An isoleucine sits on a helical face of a Staphylococcus DUF1542 domain-containing protein, a greasy spot among lysines and acidic side chains. That face is the target of a 118-residue nanobody. The structures and binding effects here are computed rather than measured, so they may not hold at the bench.

The target: MDQAKTTGNTEINNIQPEVVKKSLARQAIDEVAKVKKEKINQMLDATEEEKEAAKQKVDEEVIKAKNNINQATTNDGVNNAKTTGKNTIENIQPEVVKNQKQDKR

The starting nanobody: QVQLQESGGGLVQAGGSLRLSCAASGTIVRRKPMGWYRQAPGKEREFVATIFTRGYTYYADSVKGRFTISRDNAKNTVYLQMNSLKPEDTAVYYCAVYDSSSNSFDYWGQGTQVTVSS

Predicted starting complex, target first:
């Protein structure tokens, strides 16, 4: 494994740990939300209404996760809010099963 | 175009109450999450409260039990009732509208000053 990083700006940019932790956590939430919305858009078994409702739930969980991240006062609090938010967003699905558009067997 | 106009700020003694209003045009407050944020001098803007499209509300820990967000869909207006005010609540308060395509609050009012004196 080669780690040939020779850029001259690396040392200066590593000095702000607590501001960086919240900013990175919010960025992780944005990334998960964007990926999740793309996956929802691609679900062939979901109606447009089901996709829209799922994306609204993504918006709700993004807003809650970022607010929990920003309110946290400890590193554990930031990490917990990030992990909880990512997991919740990743588990959002259109409610196709409740609409019963697919028969089993 | 989206326009948000806050009102209701002012000077109040600690323990007092204020009600902020955010009149919206160019958007429908029931169709997008609406939020209140605040910024004190020298500090980053911080979350206060959100009302979601389905009507559920969510609050910063520092204001839970003291602040209430609500909306009047007929007037296309969002409110923030602020009770038991503390000097730490002193800030400019902003109303904001969420944009689901950008995953962020993209439209902001001009803000209204709230000053809580001891």
């Amino acid at each position: 494994m080669d780690q040939a990083k020779t850029t001259g700006n690396t040392e200066i940019n590593n000095i702000q740990p607590e501001v960086v932790k919240k900013s990175l956590a919010r960025q992780a939430i944005d990334e998960v939300a964007k990926v999740k919305k793309e996956k929802i858009n691609q679900m062939l078994d979901a109606t447009e209404e089901e996709k829209e409702a799922a994306k609204q739930k993504v918006d709700e969980e993004v807003i809650k996760a970022k607010n929990n991240i920003n309110q946290a006062t400890t590193n554990d609090g930031v990490n917990n809010a990030k992990t909880t938010g990512k997991n919740t967003i990743e588990n959002i699905q259109p409610e196709v099963v409740k609409n019963q558009k697919q028969d089993k067997r | 175009q989206v326009q948000l106009q806050e009102s209701g700020g002012g000077l109040v003694q600690a323990g007092g109450s204020l009600r902020l209003s955010c009149a919206a045009s160019g958007t429908i407050v029931r169709r997008k999450p609406m939020g209140w944020y605040r910024q004190a001098p020298g500090k980053e803007r911080e979350f206060v409260a959100t009302i979601f499209t389905r009507g559920y509300t969510y609050y910063a820990d520092s204001v839970k039990g003291r602040f209430t967000i609500s909306r009047d869909n007929a007037k296309n207006t969002v409110y923030l009732q602020m009770n038991s005010l503390k000097p730490e609540d002193t800030a400019v308060y902003y109303c904001a509208v969420y944009d689901s395509s950008s995953n962020s609050f993209d439209y902001w009012g001009q803000g209204t000053q709230v000053t809580v004196s001891s």

Residues are numbered sequentially along each chain, not by an antibody scheme. The isoleucine is target I63, and the nanobody surrounds it with P33 from CDR1, F52 from CDR2, and Y98 and F105 from CDR3. Nearby, nanobody R54 forms a salt bridge with target E60. Each variant is built on the best design so far and compared with it.

Problem: Does P33W/Y58W bring about stronger predicted binding than the starting design?

Solution: No, predicted binding weakens sharply. Nanobody P33 rests on target I63, and Y58, in CDR2, on K64. With two tryptophans, the nanobody has no reliable modelled position. The extra bulk may not fit, but neither mutation can be singled out.

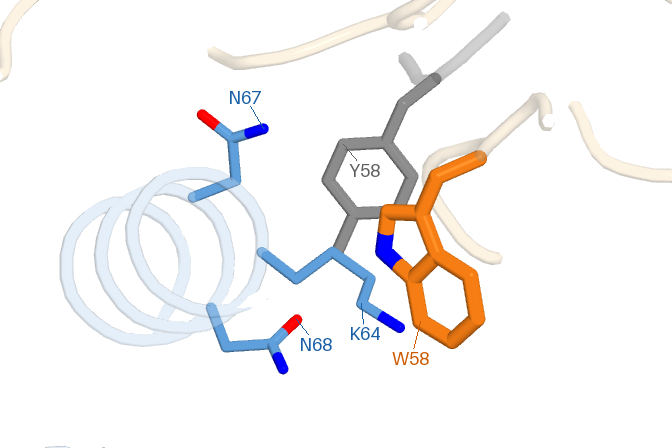
Y58W beside target K64, N67 and N68, with the old side chain gray, the new one orange and target residues blue. Each close-up shows one of several predicted models, with close polar atoms joined by dashes; the discussion ignores those that don't recur across predictions.

Problem: Is Y58E worth synthesizing, judging by its predicted binding?

Solution: Probably not; predicted binding looks unchanged. Glutamate might seem a natural partner for target K64, but it only leans on the lysine, as tyrosine does, without forming a salt bridge. Nanobody R54 also comes near the like charge of target K57. The starting design stays.

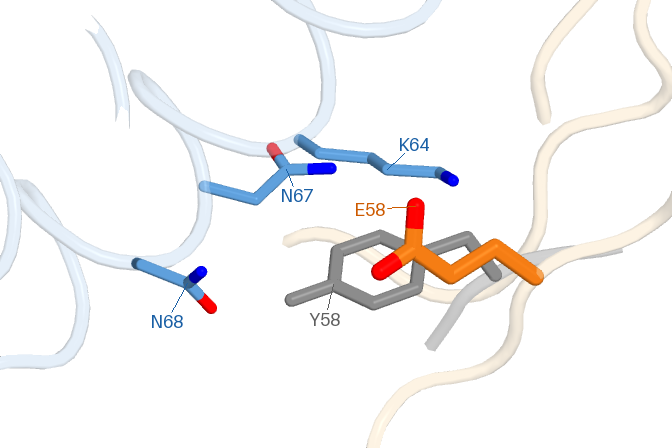
Y58E with target K64, N67 and N68.

Problem: True or false: S104D is predicted to bind less tightly than the best design so far.

Solution: False; it is predicted to bind more tightly. This CDR3 serine has no lasting contact with the target, whereas aspartate forms a salt bridge with target K66. The likely benefit is a new charge pair that sacrifices no existing contact. S104D is carried forward.

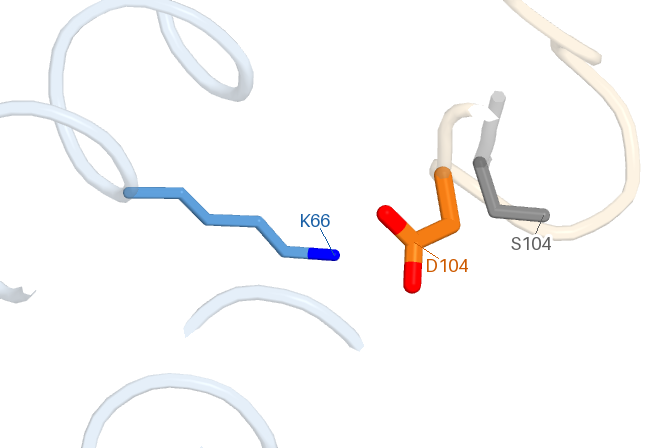
S104D with target K66.

Problem: What does S100T/F105I do to predicted affinity?

Solution: It lowers it greatly. In the best design so far, CDR3's S100 hydrogen bonds to target D59 and, through a backbone bond, to K37. Threonine merely grazes K37. Meanwhile, isoleucine at 105 loses the phenylalanine's hold on target I63. New packing of nanobody R54 on Q56 and N103 on V62 does not compensate, and either mutation could be responsible.

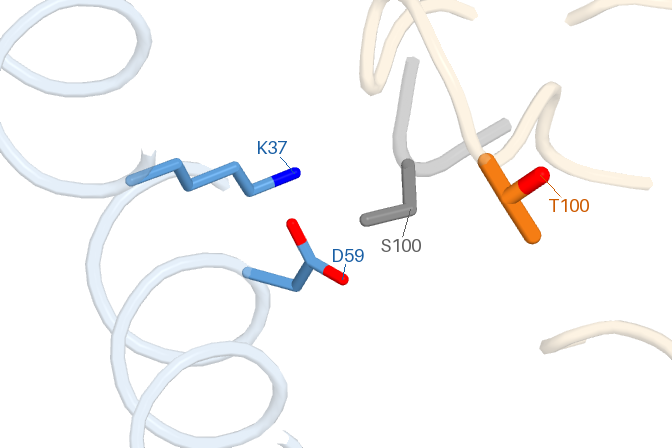
S100T with target K37 and D59.

Problem: Would F52W/N103L be a stronger or a weaker candidate?

Solution: Weaker, by the prediction. Nanobody F52 covers target E60 and I63, while tryptophan lies on Q56, D59 and E60 and leaves the isoleucine. In CDR3, leucine gives up N103's hydrogen bond to target K37, keeps the backbone bond to K66, and settles against D30, A33, K34 and V62. Nanobody Y56 also meets E60, and Y98 hydrogen bonds to D59. Losing contact with I63 may outweigh these additions, though the pair does not isolate the cause.

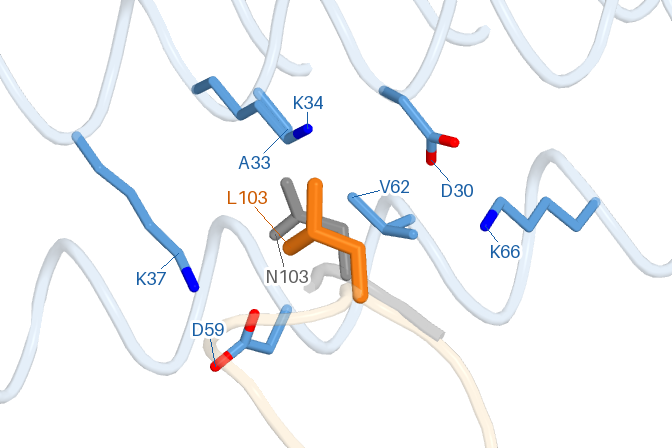
N103L with target D30, A33, K34, K37, V62 and K66.

Problem: Does R54S strengthen predicted binding?

Solution: No, it weakens it. The CDR2 arginine is long and positive, well suited to its salt bridge with target E60. Short, neutral serine hardly reaches that glutamate. Nanobody Y56 picks up packing on E60, apparently a poor substitute for the charge pair.

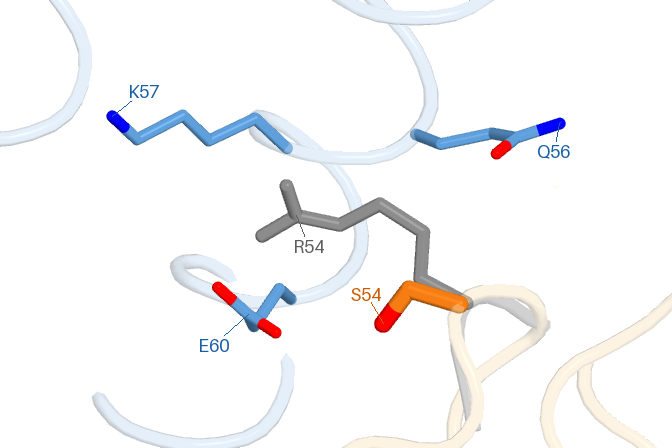
R54S with target Q56, K57 and E60.

Problem: If the goal is higher predicted affinity, is F52N worth making?

Solution: No, it is predicted to bind far worse. Asparagine hydrogen bonds to target E60, but the phenylalanine's packing on both E60 and I63 disappears. One polar bond seems a bad trade for a ring that shields nonpolar surface from water.

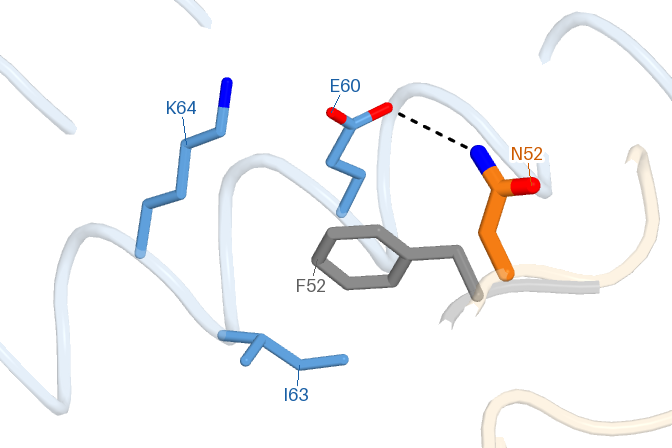
F52N with target E60, I63 and K64.

Problem: True or false: F52L is expected to bind less tightly than the best design so far.

Solution: True, and by a wide margin. Leucine keeps the nonpolar character and still lies against target E60, but it misses I63. Greasiness alone appears insufficient: the size and flat shape of phenylalanine probably let it span both residues.

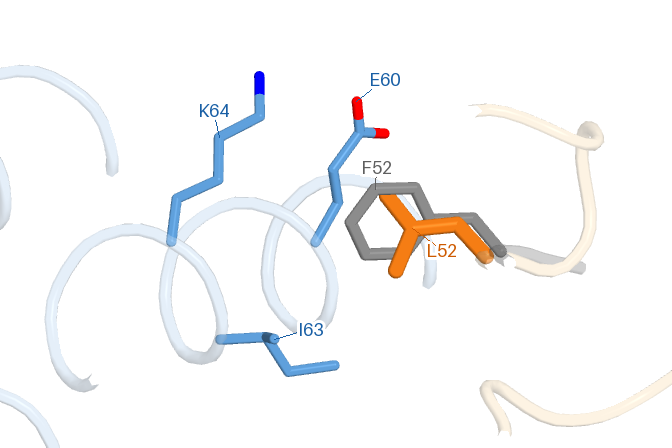
F52L with target E60, I63 and K64.

Problem: How does F52H/S100N affect predicted affinity?

Solution: It drops steeply. Histidine puts a smaller, more polar ring where F52 covers target E60 and I63, and asparagine enlarges the serine that bonds to K37 and D59. No dependable bound arrangement emerges, so there are no new contacts to apportion the blame.

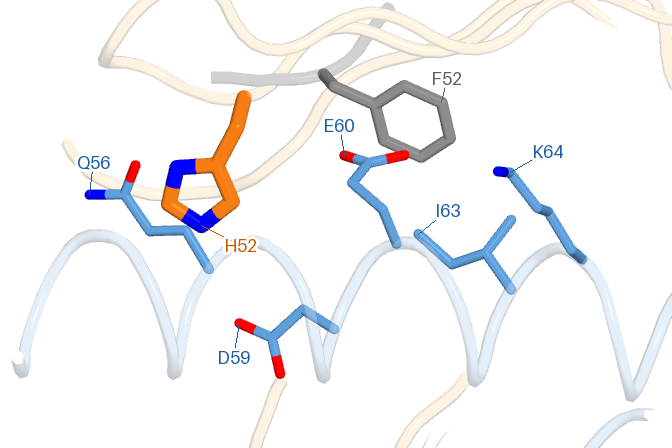
F52H with target Q56, D59, E60, I63 and K64.

Problem: Is S100Y a stronger or a weaker candidate?

Solution: Much weaker, the prediction suggests. Tyrosine rests against target D59 but makes neither of serine's hydrogen bonds, and nanobody N103 loses its own bond to K37. A large ring probably disturbs how this stretch of CDR3 sits against the target.

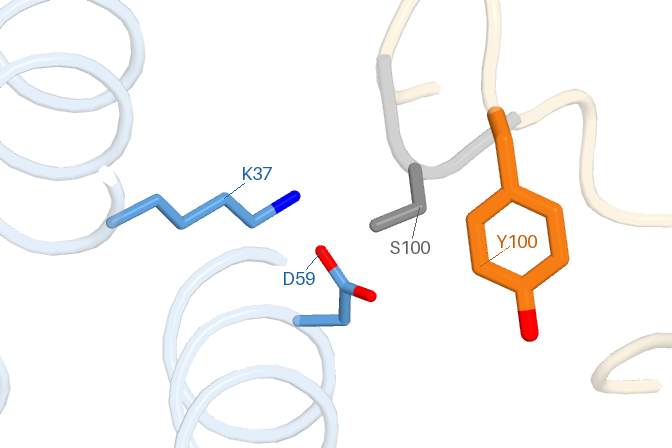
S100Y with target K37 and D59.

Problem: Does R30S/N103L give stronger predicted binding than the best design so far?

Solution: Yes, it does. Position 30, in CDR1, makes no regular target contact as either arginine or serine. L103 again trades the K37 hydrogen bond for packing on target D30, A33 and K34, while keeping the backbone bond to K66. Nanobody Y98 gains a hydrogen bond to D59.

Alanine and the carbon stems of charged residues can make a good seat for leucine. That is a plausible source of the gain, although R30S may contribute. Both mutations are carried forward.

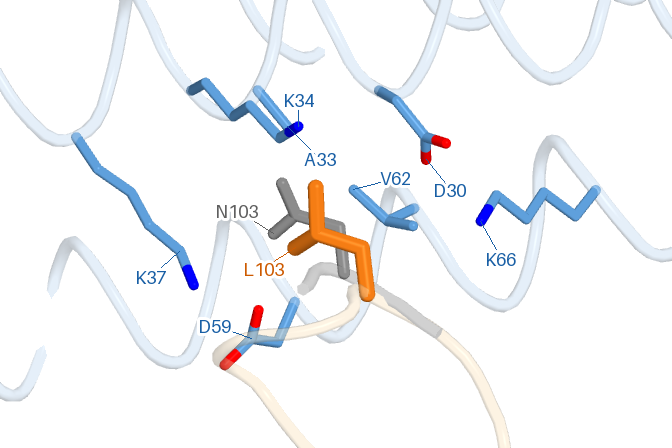
N103L with target D30, A33, K34, K37, V62 and K66.

Problem: Does the predicted affinity of S101R make it worth synthesizing?

Solution: Probably not, as computed binding stays about level. Neither serine nor arginine at this CDR3 position keeps in touch with the target, so the added charge has no partner there. The mutation is not kept.

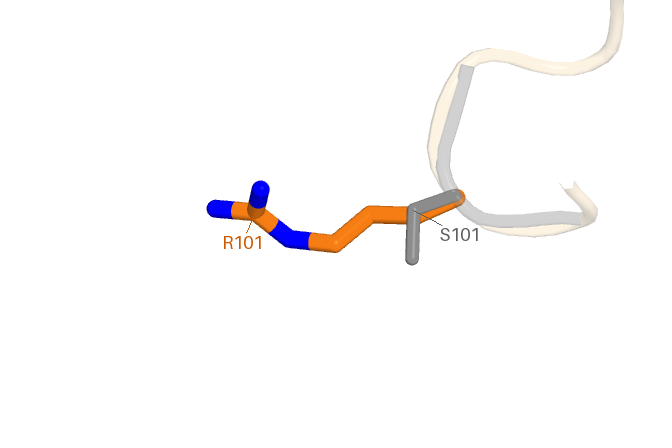
S101R, with no target residue near enough to draw.

Problem: True or false: R54S/L103N is predicted to bind less tightly than the best design so far.

Solution: True, it is predicted to bind far less tightly. Serine again forfeits the salt bridge to target E60. Asparagine regains the bond to K37 and keeps the one to K66, but abandons the D30, A33 and K34 patch, and nanobody Y98 loses its bond to D59. The drop exceeds that of R54S alone on the earlier design, suggesting that the leucine matters too.

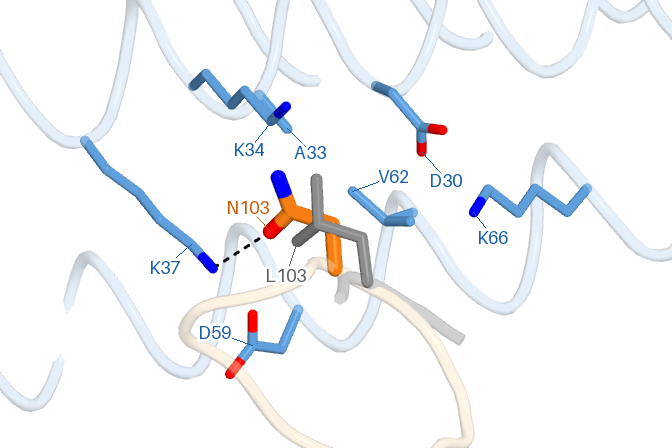
L103N with target D30, A33, K34, K37, V62 and K66.

Problem: What does R54S/D104T do to predicted affinity?

Solution: It lowers it. The salt bridge to target E60 goes, and nanobody L103 slips off A33. In the best design so far, D104 now only brushes target K66, and threonine does the same. R54S could explain the loss by itself, so this variant says little about position 104.

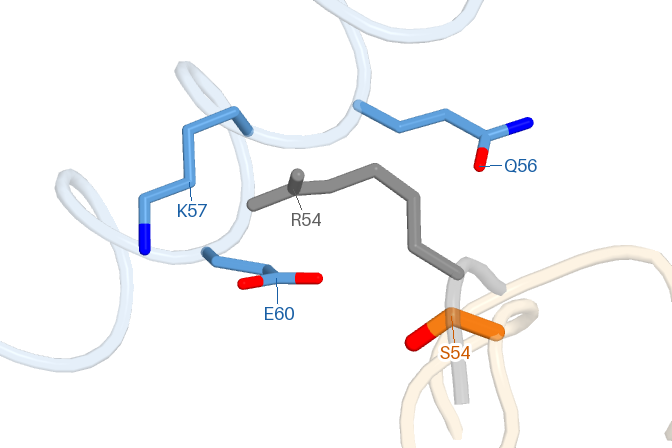
R54S with target Q56, K57 and E60.

Problem: Would T50S make a stronger or a weaker candidate?

Solution: Neither; it is predicted to be about equivalent. This CDR2 threonine only skims target I63, and serine, a methyl group smaller, loses even that. So light a touch seems to matter little. T50 stays.

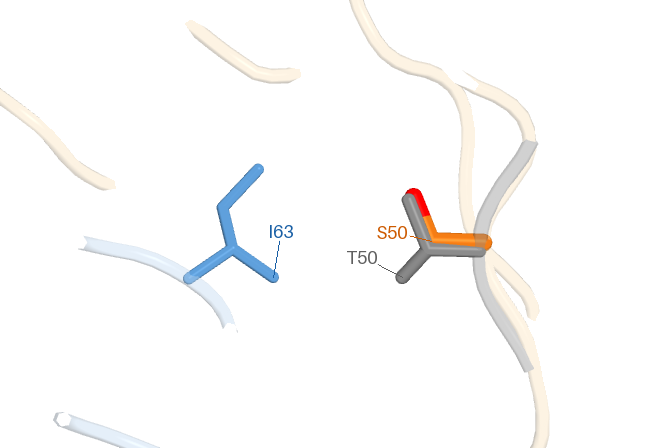
T50S with target I63.

Problem: Does L103T bring about stronger predicted binding?

Solution: No, predicted binding weakens. Threonine hydrogen bonds to target D30 and keeps the backbone bond to K66, but leucine's packing on D30, A33 and K34 is lost, along with nanobody Y98's bond to D59. This single mutation supports the idea that the patch favors nonpolar coverage over a side-chain hydrogen bond.

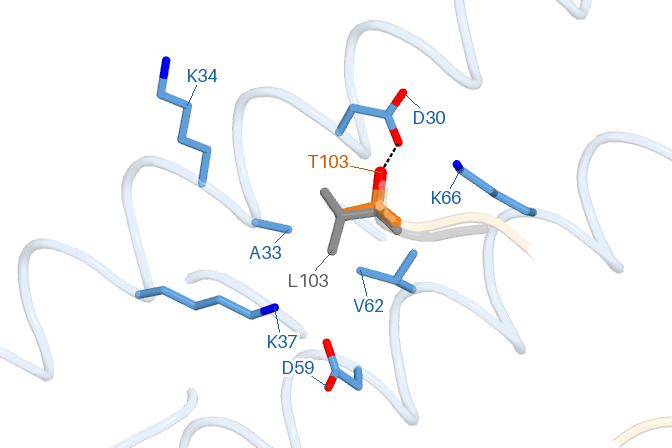
L103T with target D30, A33, K34, K37, V62 and K66.

The best design overall is R30S/N103L/S104D. It is predicted to bind far better than the start, with a confidently modelled interface.

Its sequence: QVQLQESGGGLVQAGGSLRLSCAASGTIVSRKPMGWYRQAPGKEREFVATIFTRGYTYYADSVKGRFTISRDNAKNTVYLQMNSLKPEDTAVYYCAVYDSSSLDFDYWGQGTQVTVSS

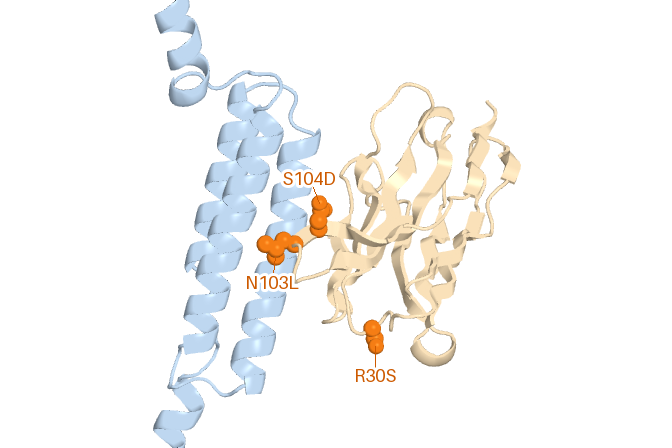
The final complex, with the target pale blue, the nanobody pale orange and side chains that differ from the start as orange spheres.

So what does this target want? The predictions favor nonpolar cover over target I63, supplied by nanobody P33, F52, Y98 and F105. Phenylalanine is the best fit tried at 52, where it spans I63 and E60. They also favor arginine at 54 to pair with target E60, a small serine at 100 beside K37, and leucine at 103 against D30, A33 and K34. Aspartate at 104, near target K66, improves predicted binding, although its salt bridge does not persist in the final model.

Around these positions, nanobody Y37 and F47 meet target N67, T53 hydrogen bonds to Q56, Y98 bonds to D59, and Y58 rests on K64. The mutations Y58E, S101R and T50S make little predicted difference. The predictions argue against replacing F52, removing R54, enlarging S100, doubling up tryptophans at 33 and 58, or trading the packing of F52 or L103 for a lone hydrogen bond.